# Nanobody variants against a DUF2187 domain-containing protein

The target is a DUF2187 domain-containing protein from Lactobacillaceae.

Target sequence: MPLKPNELAEQNSKFRIGDVLLAEPYGGLQHPITGQVERIYENSLLIEITDNQKDDQITVTEMNHRAVVPMDSVEIIKHGPKPKPADGDGNKK

Starting nanobody, numbered sequentially along the chain: QVQLVESGGALVQPGGSLRLSCAASGRTSSNRYDRWYRQAPGKEREWVAYISGSSSSTLYEDSVKGRFTISRDDARNTVYLQMNSLKPEDTAVYYCAAIQYRPGKFYTYWGQGTQVTVSS

Predicted structure:
């Protein structure tokens, strides 16, 4: 079955699962955090926090090293692996 | 405003080593995150390495892992890229880039580049 329009938009989005990015602080955070994208929502990203400033350590621990961040509050550092093609794996080399 | 100046590019034989420097001037803060990119002739600019503001987290492009090391000397306001076991495919102009956070916005600054040539 081909992907539906919403699934195609997600596959073609600016963001990819596994992207590494900086996110603006929010809530109790005082500094930006570095994170890796685990899920992509319509206007936000679930990230695993992979780096933080020392004075945010308690807050990051309380957040269980996860944050939901707005897409317009991040800076992408590197892209994750490319998603699988919509027509399956038959075209891989 | 932040200005970045790369240095250390040179002609080197395969297997050799170079250390690139990226000196930053102007207003900087601990909320600065540094990267190296490179661009080979006829190719798109590609990301090479990243170091976080805490300096505890580094990331590398797969083809340079184990050969290149990014580091930062906060006292000198300088970022380094130590390049070992250089190969001809590492030939490129190397650019440093800094992301600086100020409340509400990330600002990105680029250097002008330094040429690395790996050839016998």
């Amino acid at each position: 079955m081909p992907l539906k329009p919403n699934e195609l938009a997600e596959q073609n989005s600016k963001f990819r699962i596994g992207d590494v990015l900086l996110a603006e602080p929010y809530g109790g955070l005082q500094h930006p955090i570095t994170g890796q994208v685990e899920r992509i929502y319509e206007n936000s990203l679930l990230i695993e926090i992979t780096d933080n400033q020392k004075d945010d350590q308690i807050t990051v621990t309380e957040m269980n090293h996860r944050a939901v961040v707005p897409m317009d509050s991040v800076e992408i550092i590197k892209h994750g692996p490319k998603p699988k093609p919509a027509d399956g794996d038959g075209n891989k080399k | 405003q932040v200005q970045l100046v790369e240095s250390g590019g040179a002609l080197v034989q395969p297997g050799g080593s170079l250390r690139l420097s990226c000196a930053a001037s102007g207003r900087t803060s601990s909320n600065r995150y540094d990267r190296w990119y490179r661009q080979a002739p006829g190719k798109e600019r590609e990301w090479v390495a990243y170091i976080s503001g805490s300096s505890s987290s580094t990331l590398y492009e797969d083809s340079v892992k184990g050969r290149f090391t990014i580091s930062r000397d906060d006292a000198r306001n300088t970022v380094y890229l130590q390049m070992n076991s250089l190969k001809p495919e590492d030939t490129a102009v190397y650019y440093c880039a800094a992301i600086q956070y100020r409340p509400g916005k990330f600002y990105t600054y680029w250097g002008q580049g330094t040429q690395v040539t790996v050839s016998s």

All structures and effects here come from comparing computed models, and none is measured.

## 1. Y50V

Y50V is a predicted step back from the starting design. In the binder's CDR2, Y50 hydrogen-bonds to target T34 and rests against both T34 and I77. Valine has neither the hydroxyl nor the reach, and only grazes target I77, which likely explains the loss. The start remains the working design.

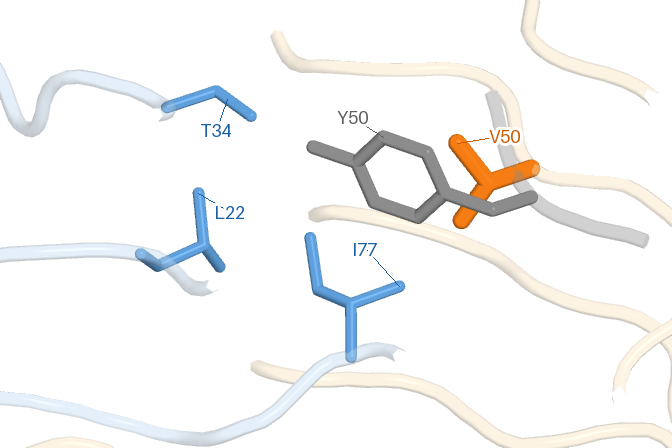
Y50V beside target L22, T34 and I77, with the old side chain gray, the new one orange and target residues blue. Only one of the repeated predictions is pictured each time, with dashes for its possible hydrogen bonds; the text counts only contacts that most of the models share.

## 2. G104K

Taken alone, G104K is expected to bind about as tightly as the working design, and is not kept. Glycine and lysine at this CDR3 position both just brush target E24. The added positive charge forms no salt bridge with that acid.

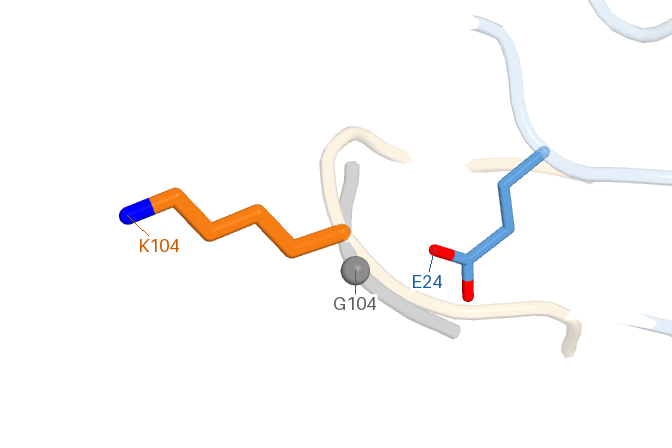
G104K next to target E24.

## 3. N31S

The computed effect of N31S on binding is roughly neutral. In CDR1, N31 hydrogen-bonds to target H31 and Q53, whereas the shorter serine only skims target P32 and Q53. Those bonds seem dispensable, perhaps because water can replace them. N31 stays.

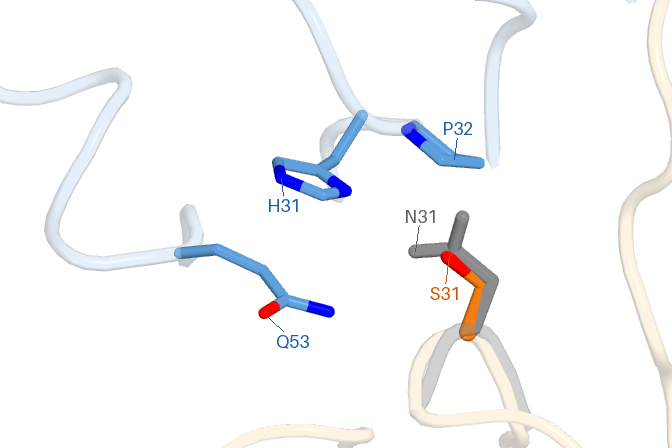
N31S with target H31, P32 and Q53.

## 4. Y101N

Following Y101N, the modelled complex shows impaired binding. The CDR3 tyrosine lies against target E24, P25 and P32. Asparagine keeps the P32 contact and hydrogen-bonds to E24, as does the backbone of binder K105, while binder N31 loses its bond to target Q53. The new polar contacts apparently cannot replace a ring lying across the prolines, and Y101 stays.

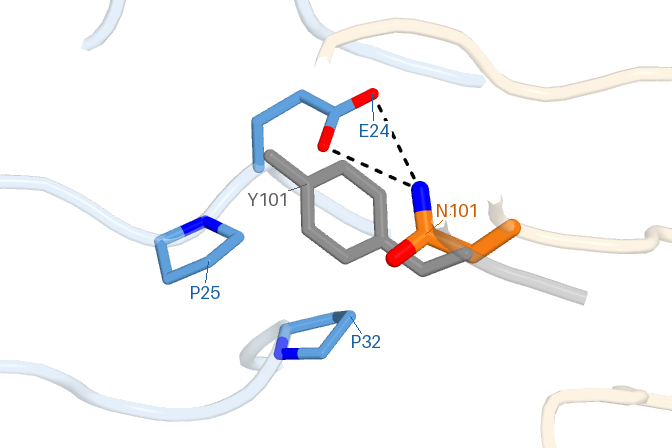
Y101N with target E24, P25 and P32.

## 5. S30L

With S30L, predicted affinity stays about level. In CDR1, S30 bonds to target Q53 through its backbone, and leucine makes no lasting contact. That bond appears to contribute little, and the working design is unchanged.

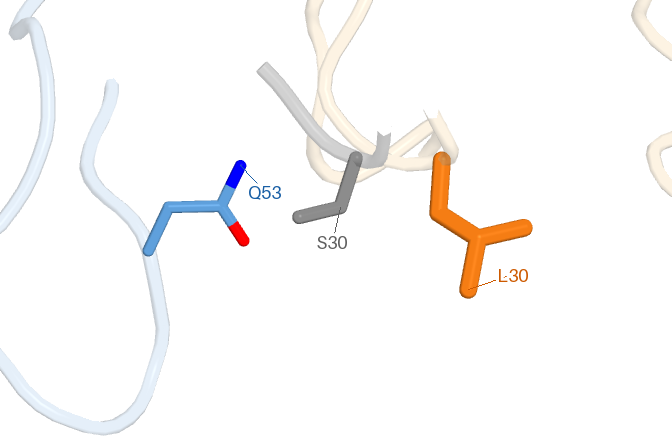
S30L near target Q53.

## 6. S52Q+Y101H+F106I

The binder with S52Q+Y101H+F106I is predicted to bind far less avidly than the working design, and is set aside. Beforehand, S52 in CDR2 bonds to target D51, Y101 covers target E24, P25 and P32, and F106 in CDR3 sits among target L22, A23, E24, P32, V74 and E75. The variant cannot be placed reliably on the target, so its contacts are unknown and no single swap can be blamed.

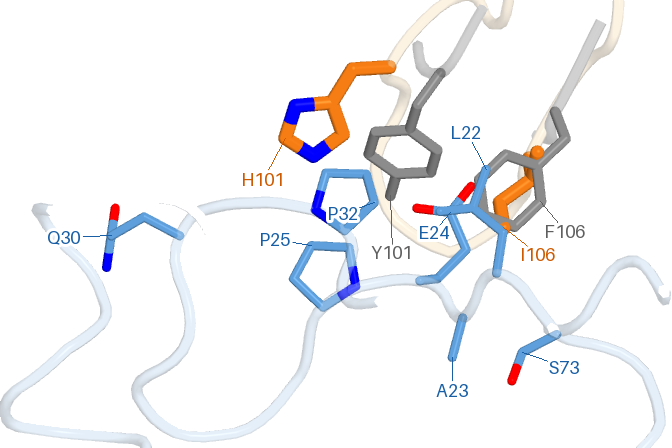
F106I and Y101H among target residues including L22, E24, P25 and P32.

## 7. Y33S

Y33S registers as essentially no change in predicted binding, and is not adopted. The CDR1 ring leans on target L22 and P32, while serine hardly reaches L22. Binder N31 settles against target H31 but loses its bond to Q53, and binder I99 parts from target E75. The contacts do not explain why these losses cost so little.

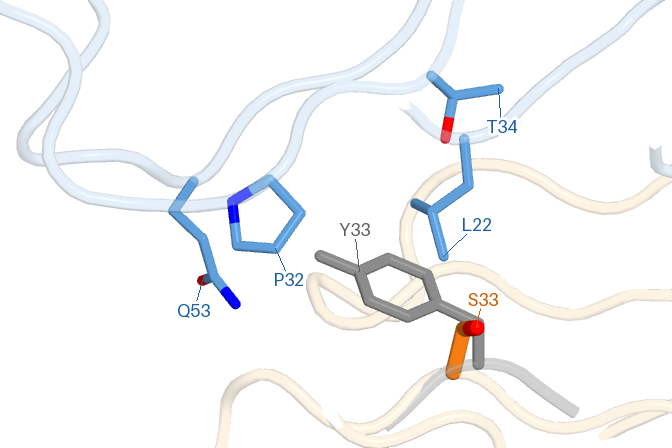
Y33S with target L22, P32, T34 and Q53.

## 8. S52D+L59D+F106I

Taken together, S52D+L59D+F106I is expected to bind far less tightly, and is dropped. In the working design, S52 bonds to target D51, L59 in CDR2 touches target V20, and F106 occupies the patch around target L22. No trustworthy arrangement emerges for the variant. Aspartates near target D51 could be repelled, but that effect cannot be separated from F106I.

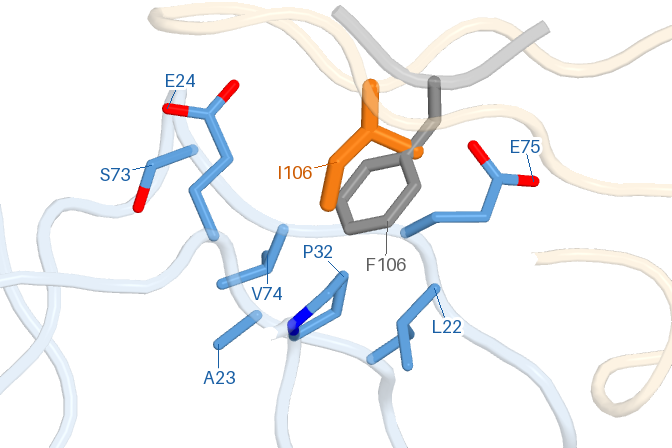
F106I among target residues including L22, A23, V74 and E75.

## 9. S30N+L59T+Y101I

The predicted effect of S30N+L59T+Y101I is strongly negative, so the working design stands. The original residues meet target Q53, V20 and the E24, P25 and P32 surface respectively, and the variant's binding position is uncertain. Variants 4 and 5 make position 101 a likelier cause than position 30, though this combination isolates neither.

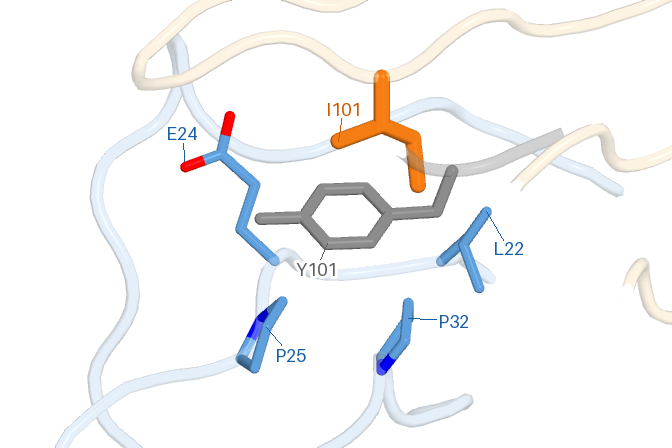
Y101I with target L22, E24, P25 and P32.

## 10. S30P+L59W+F106L

Following S30P+L59W+F106L, the modelled complex shows improved binding, and this becomes the working design. P30 gives up the backbone bond to target Q53. W59 lies against target D51, where leucine had touched V20. L106 keeps phenylalanine's contacts with target L22, A23, E24, V74 and E75, but not P32.

Elsewhere, binder R35 gains a hydrogen bond to the backbone of target I76, and binder S57 replaces S56 in bonding to target D51. A broader ring at 59 and a more flexible hydrophobe at 106 may both help, but this variant cannot divide the credit.

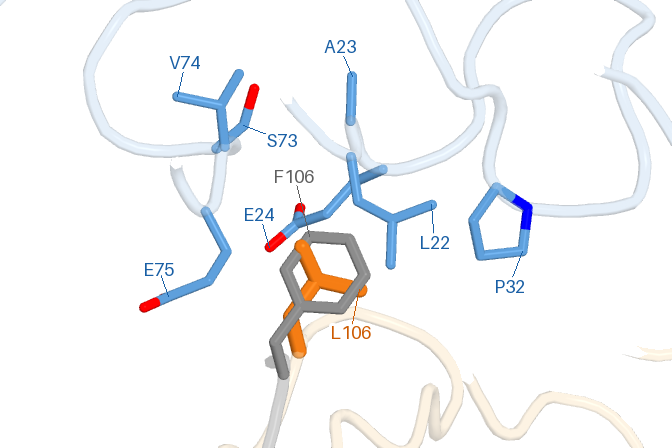
F106L among target residues including L22, E24, P32 and V74.

## 11. L106R

With L106R, predicted affinity falls sharply, and leucine stays. Arginine loses the packing on target L22, A23 and E24 and only grazes V74 and E75. The binder shifts: its R35 leaves target I76 and I77 for a salt bridge with E75, its Y33 loses a bond to target Q53, and its S52 and S57 press against target D51. Despite the glutamates nearby, this patch seems to favor a nonpolar side chain over a long, charged one.

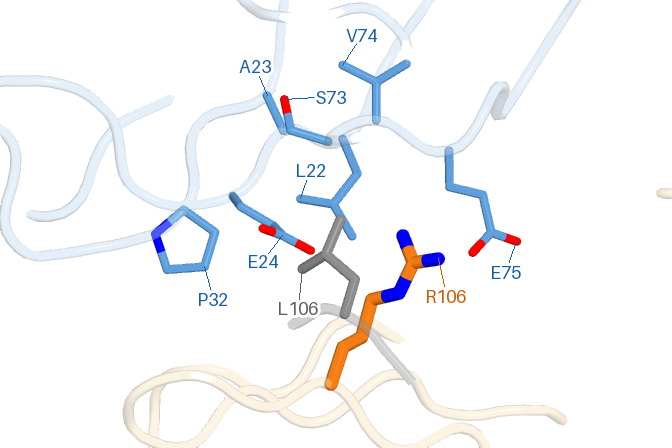
L106R among target residues including L22, E24, V74 and E75.

## 12. L106F

The binder with L106F is expected to bind less avidly than the working design. Phenylalanine touches everything leucine does and adds target P32, yet binder Y33 loses its bond to target Q53. This reversal isolates position 106 and shows that leucine, which is retained, is preferred alongside P30 and W59. The rigid ring may fit less comfortably despite its wider contact.

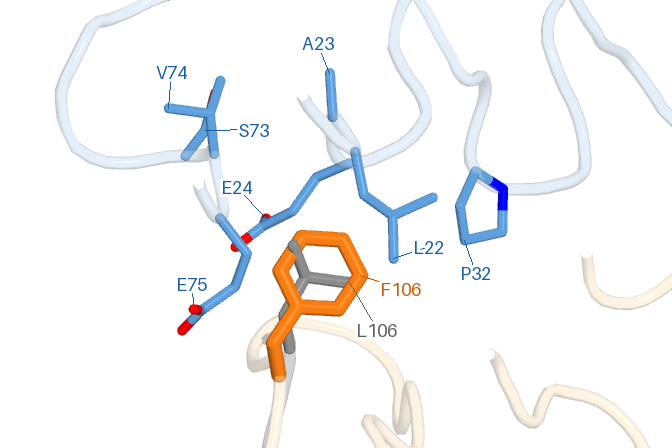
L106F among target residues including L22, A23, P32 and V74.

## 13. N31F+Y50I+T108K

N31F+Y50I+T108K is a large predicted regression and is not kept. In the working design, N31 skims target P32 and Q53, Y50 engages target T34 and I77, and T108 in CDR3 hydrogen-bonds to target E75. The variant has no dependable docking position. Losing the tyrosine is a plausible contributor given variant 1, but the other swaps may share the cost.

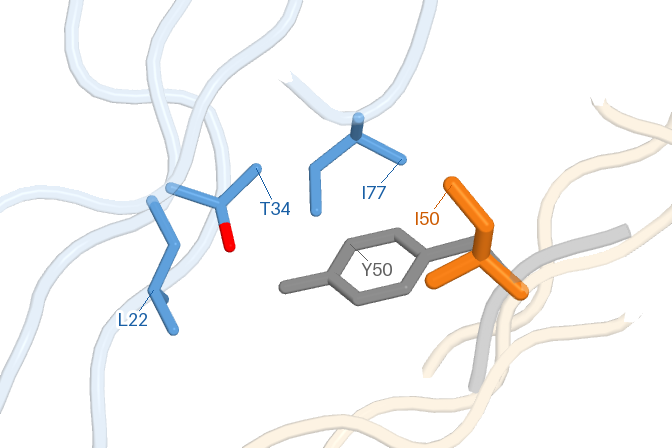
Y50I with target L22, T34 and I77, the variant laid onto the earlier design's pose.

## 14. S55R

On its own, S55R is predicted to bind less tightly than the working design, so serine stays. Neither residue at this CDR2 position holds a steady contact with the target, and the contacts leave the decline unexplained.

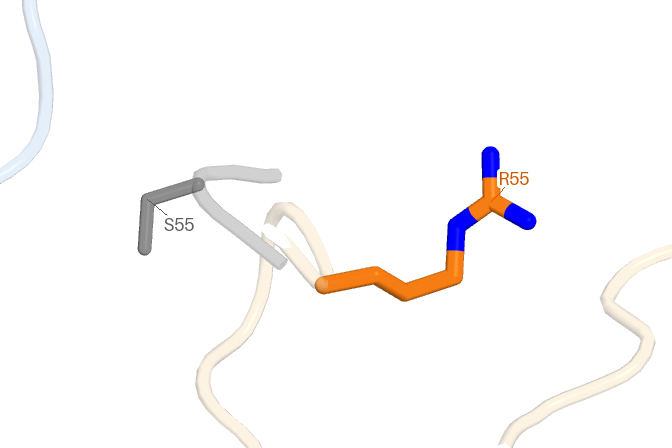
S55R, with the old binder laid onto the new pose and no target residue close enough to draw.

## 15. P103G

The computed effect of P103G is positive, and it joins the working design. Neither proline nor glycine at this CDR3 position stays in touch with the target, and binder Y101 loses its contact with target E24. The contacts do not account for the gain. Glycine allows backbone angles that proline forbids, so the loop may sit with less strain.

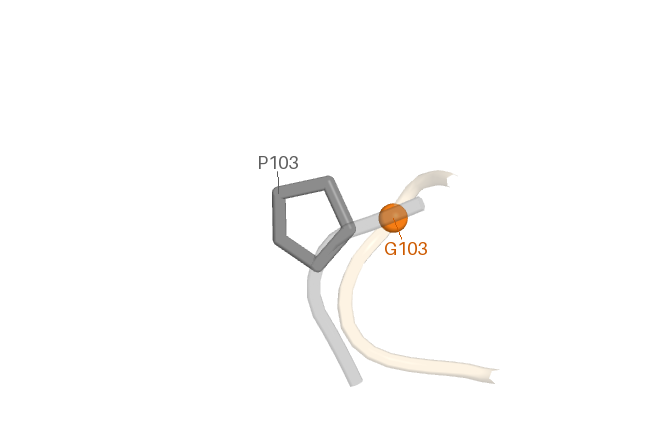
P103G, with no target residue near enough to show.

## 16. Y101I

Following Y101I, the modelled complex shows severely impaired binding, and tyrosine is retained. Y101 spans target P25 and P32, but isoleucine reaches only P32. Binder L106 also loses target A23 and E75, and binder T108 loses its bond to E75, although framework W47 gains contact with target I77. Read with variant 4, this suggests that the ring both covers the prolines and helps seat the rest of CDR3, which hydrophobicity alone does not achieve.

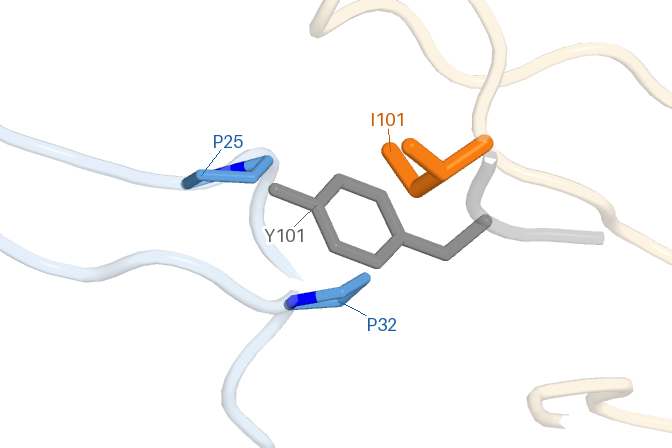
Y101I with target P25 and P32, the old binder laid onto the new pose.

## 17. S52K+Y101W+K105Y

With S52K+Y101W+K105Y, affinity is expected to drop steeply, and the swaps are discarded. Beforehand, binder S52 and K105 lightly touch target D51 and E24 respectively, while Y101 rests on the target prolines. The new complex is too uncertain to read. Tryptophan may be too bulky at 101, but the accompanying swaps prevent a firm conclusion.

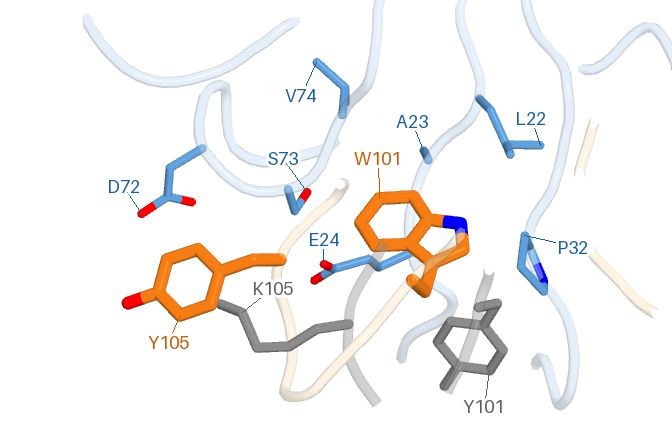
Y101W and K105Y near target residues including L22, E24, P32 and S73, the variant laid onto the earlier design's pose.

## 18. W59K

The binder with W59K is predicted to bind less avidly, so W59 stays. Tryptophan lies against target D51, whereas lysine merely brushes target T50 and forms no salt bridge. Binder S57 also loses its bond to D51. A broad ring seems more useful here than an opposite charge, possibly because it steadies the neighboring serine.

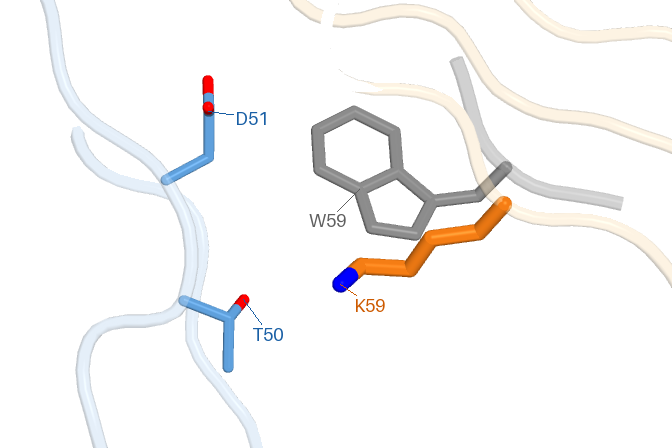
W59K with target T50 and D51.

## 19. S54G

S54G is a predicted improvement on the working design and is carried forward. In CDR2, S54 has no persistent target contact by this stage, and glycine only grazes target Q53. However, binder S52 and S55 both gain hydrogen bonds to target D51. Glycine may let the loop turn so that these hydroxyls face the carboxylate.

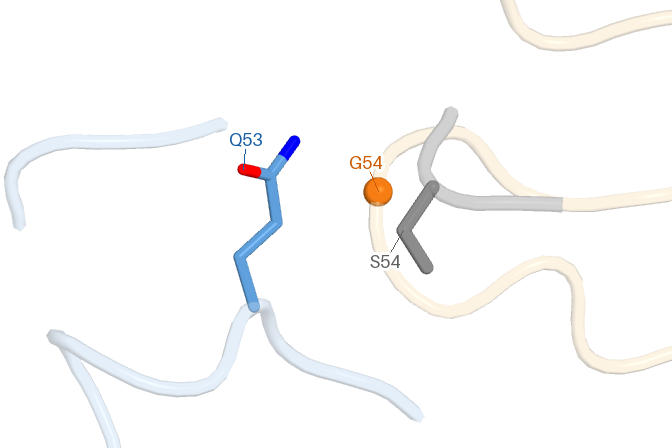
S54G near target Q53.

## What this target wants from a binder

The best design overall carries S30P+S54G+L59W+P103G+F106L. Its predicted binding is far better than that of the start, and its interface is modelled with confidence.

Final sequence: QVQLVESGGALVQPGGSLRLSCAASGRTSPNRYDRWYRQAPGKEREWVAYISGGSSSTWYEDSVKGRFTISRDDARNTVYLQMNSLKPEDTAVYYCAAIQYRGGKLYTYWGQGTQVTVSS

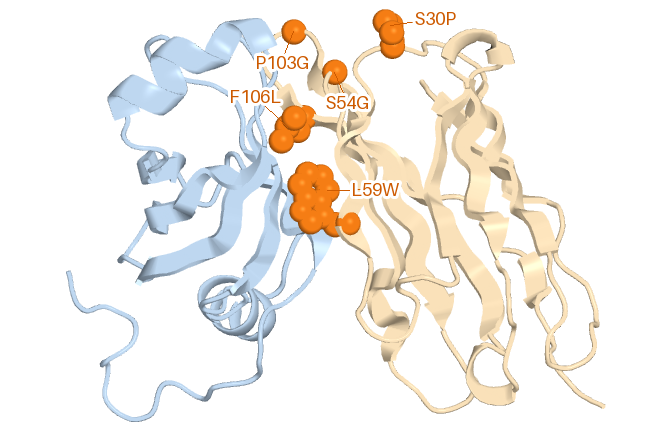
The whole final complex, with the target pale blue, the binder pale orange and side chains that differ from the start as orange spheres.

In CDR3, the predictions favor tyrosine at 101 across target P25 and P32, and leucine at 106 in the patch around target L22, A23 and V74. Binder I99 adds packing on target L22 and E75, and binder T108 bonds to E75, though neither is tested alone.

In CDR2, they favor tyrosine at 50, which offers a hydroxyl to target T34 and a ring to T34 and I77. Around target D51, the preferred arrangement has small hydrogen-bond donors at binder positions 52, 55 and 57, with tryptophan at 59. Binder R35, Y37 and W47, which are never varied, hold the target strand from I76 to K78. Glycine is favored at binder positions 54 and 103, probably through loop shape.

The predictions argue against valine at 50, asparagine or isoleucine at 101, and arginine or, less severely, phenylalanine at 106. Positive charge brings no predicted benefit in the single swaps at 55, 59, 104 or 106, despite the acidic residues at this site. Binder positions 30, 31, 33 and 104 tolerate the single swaps tried and appear to leave the most room for variation.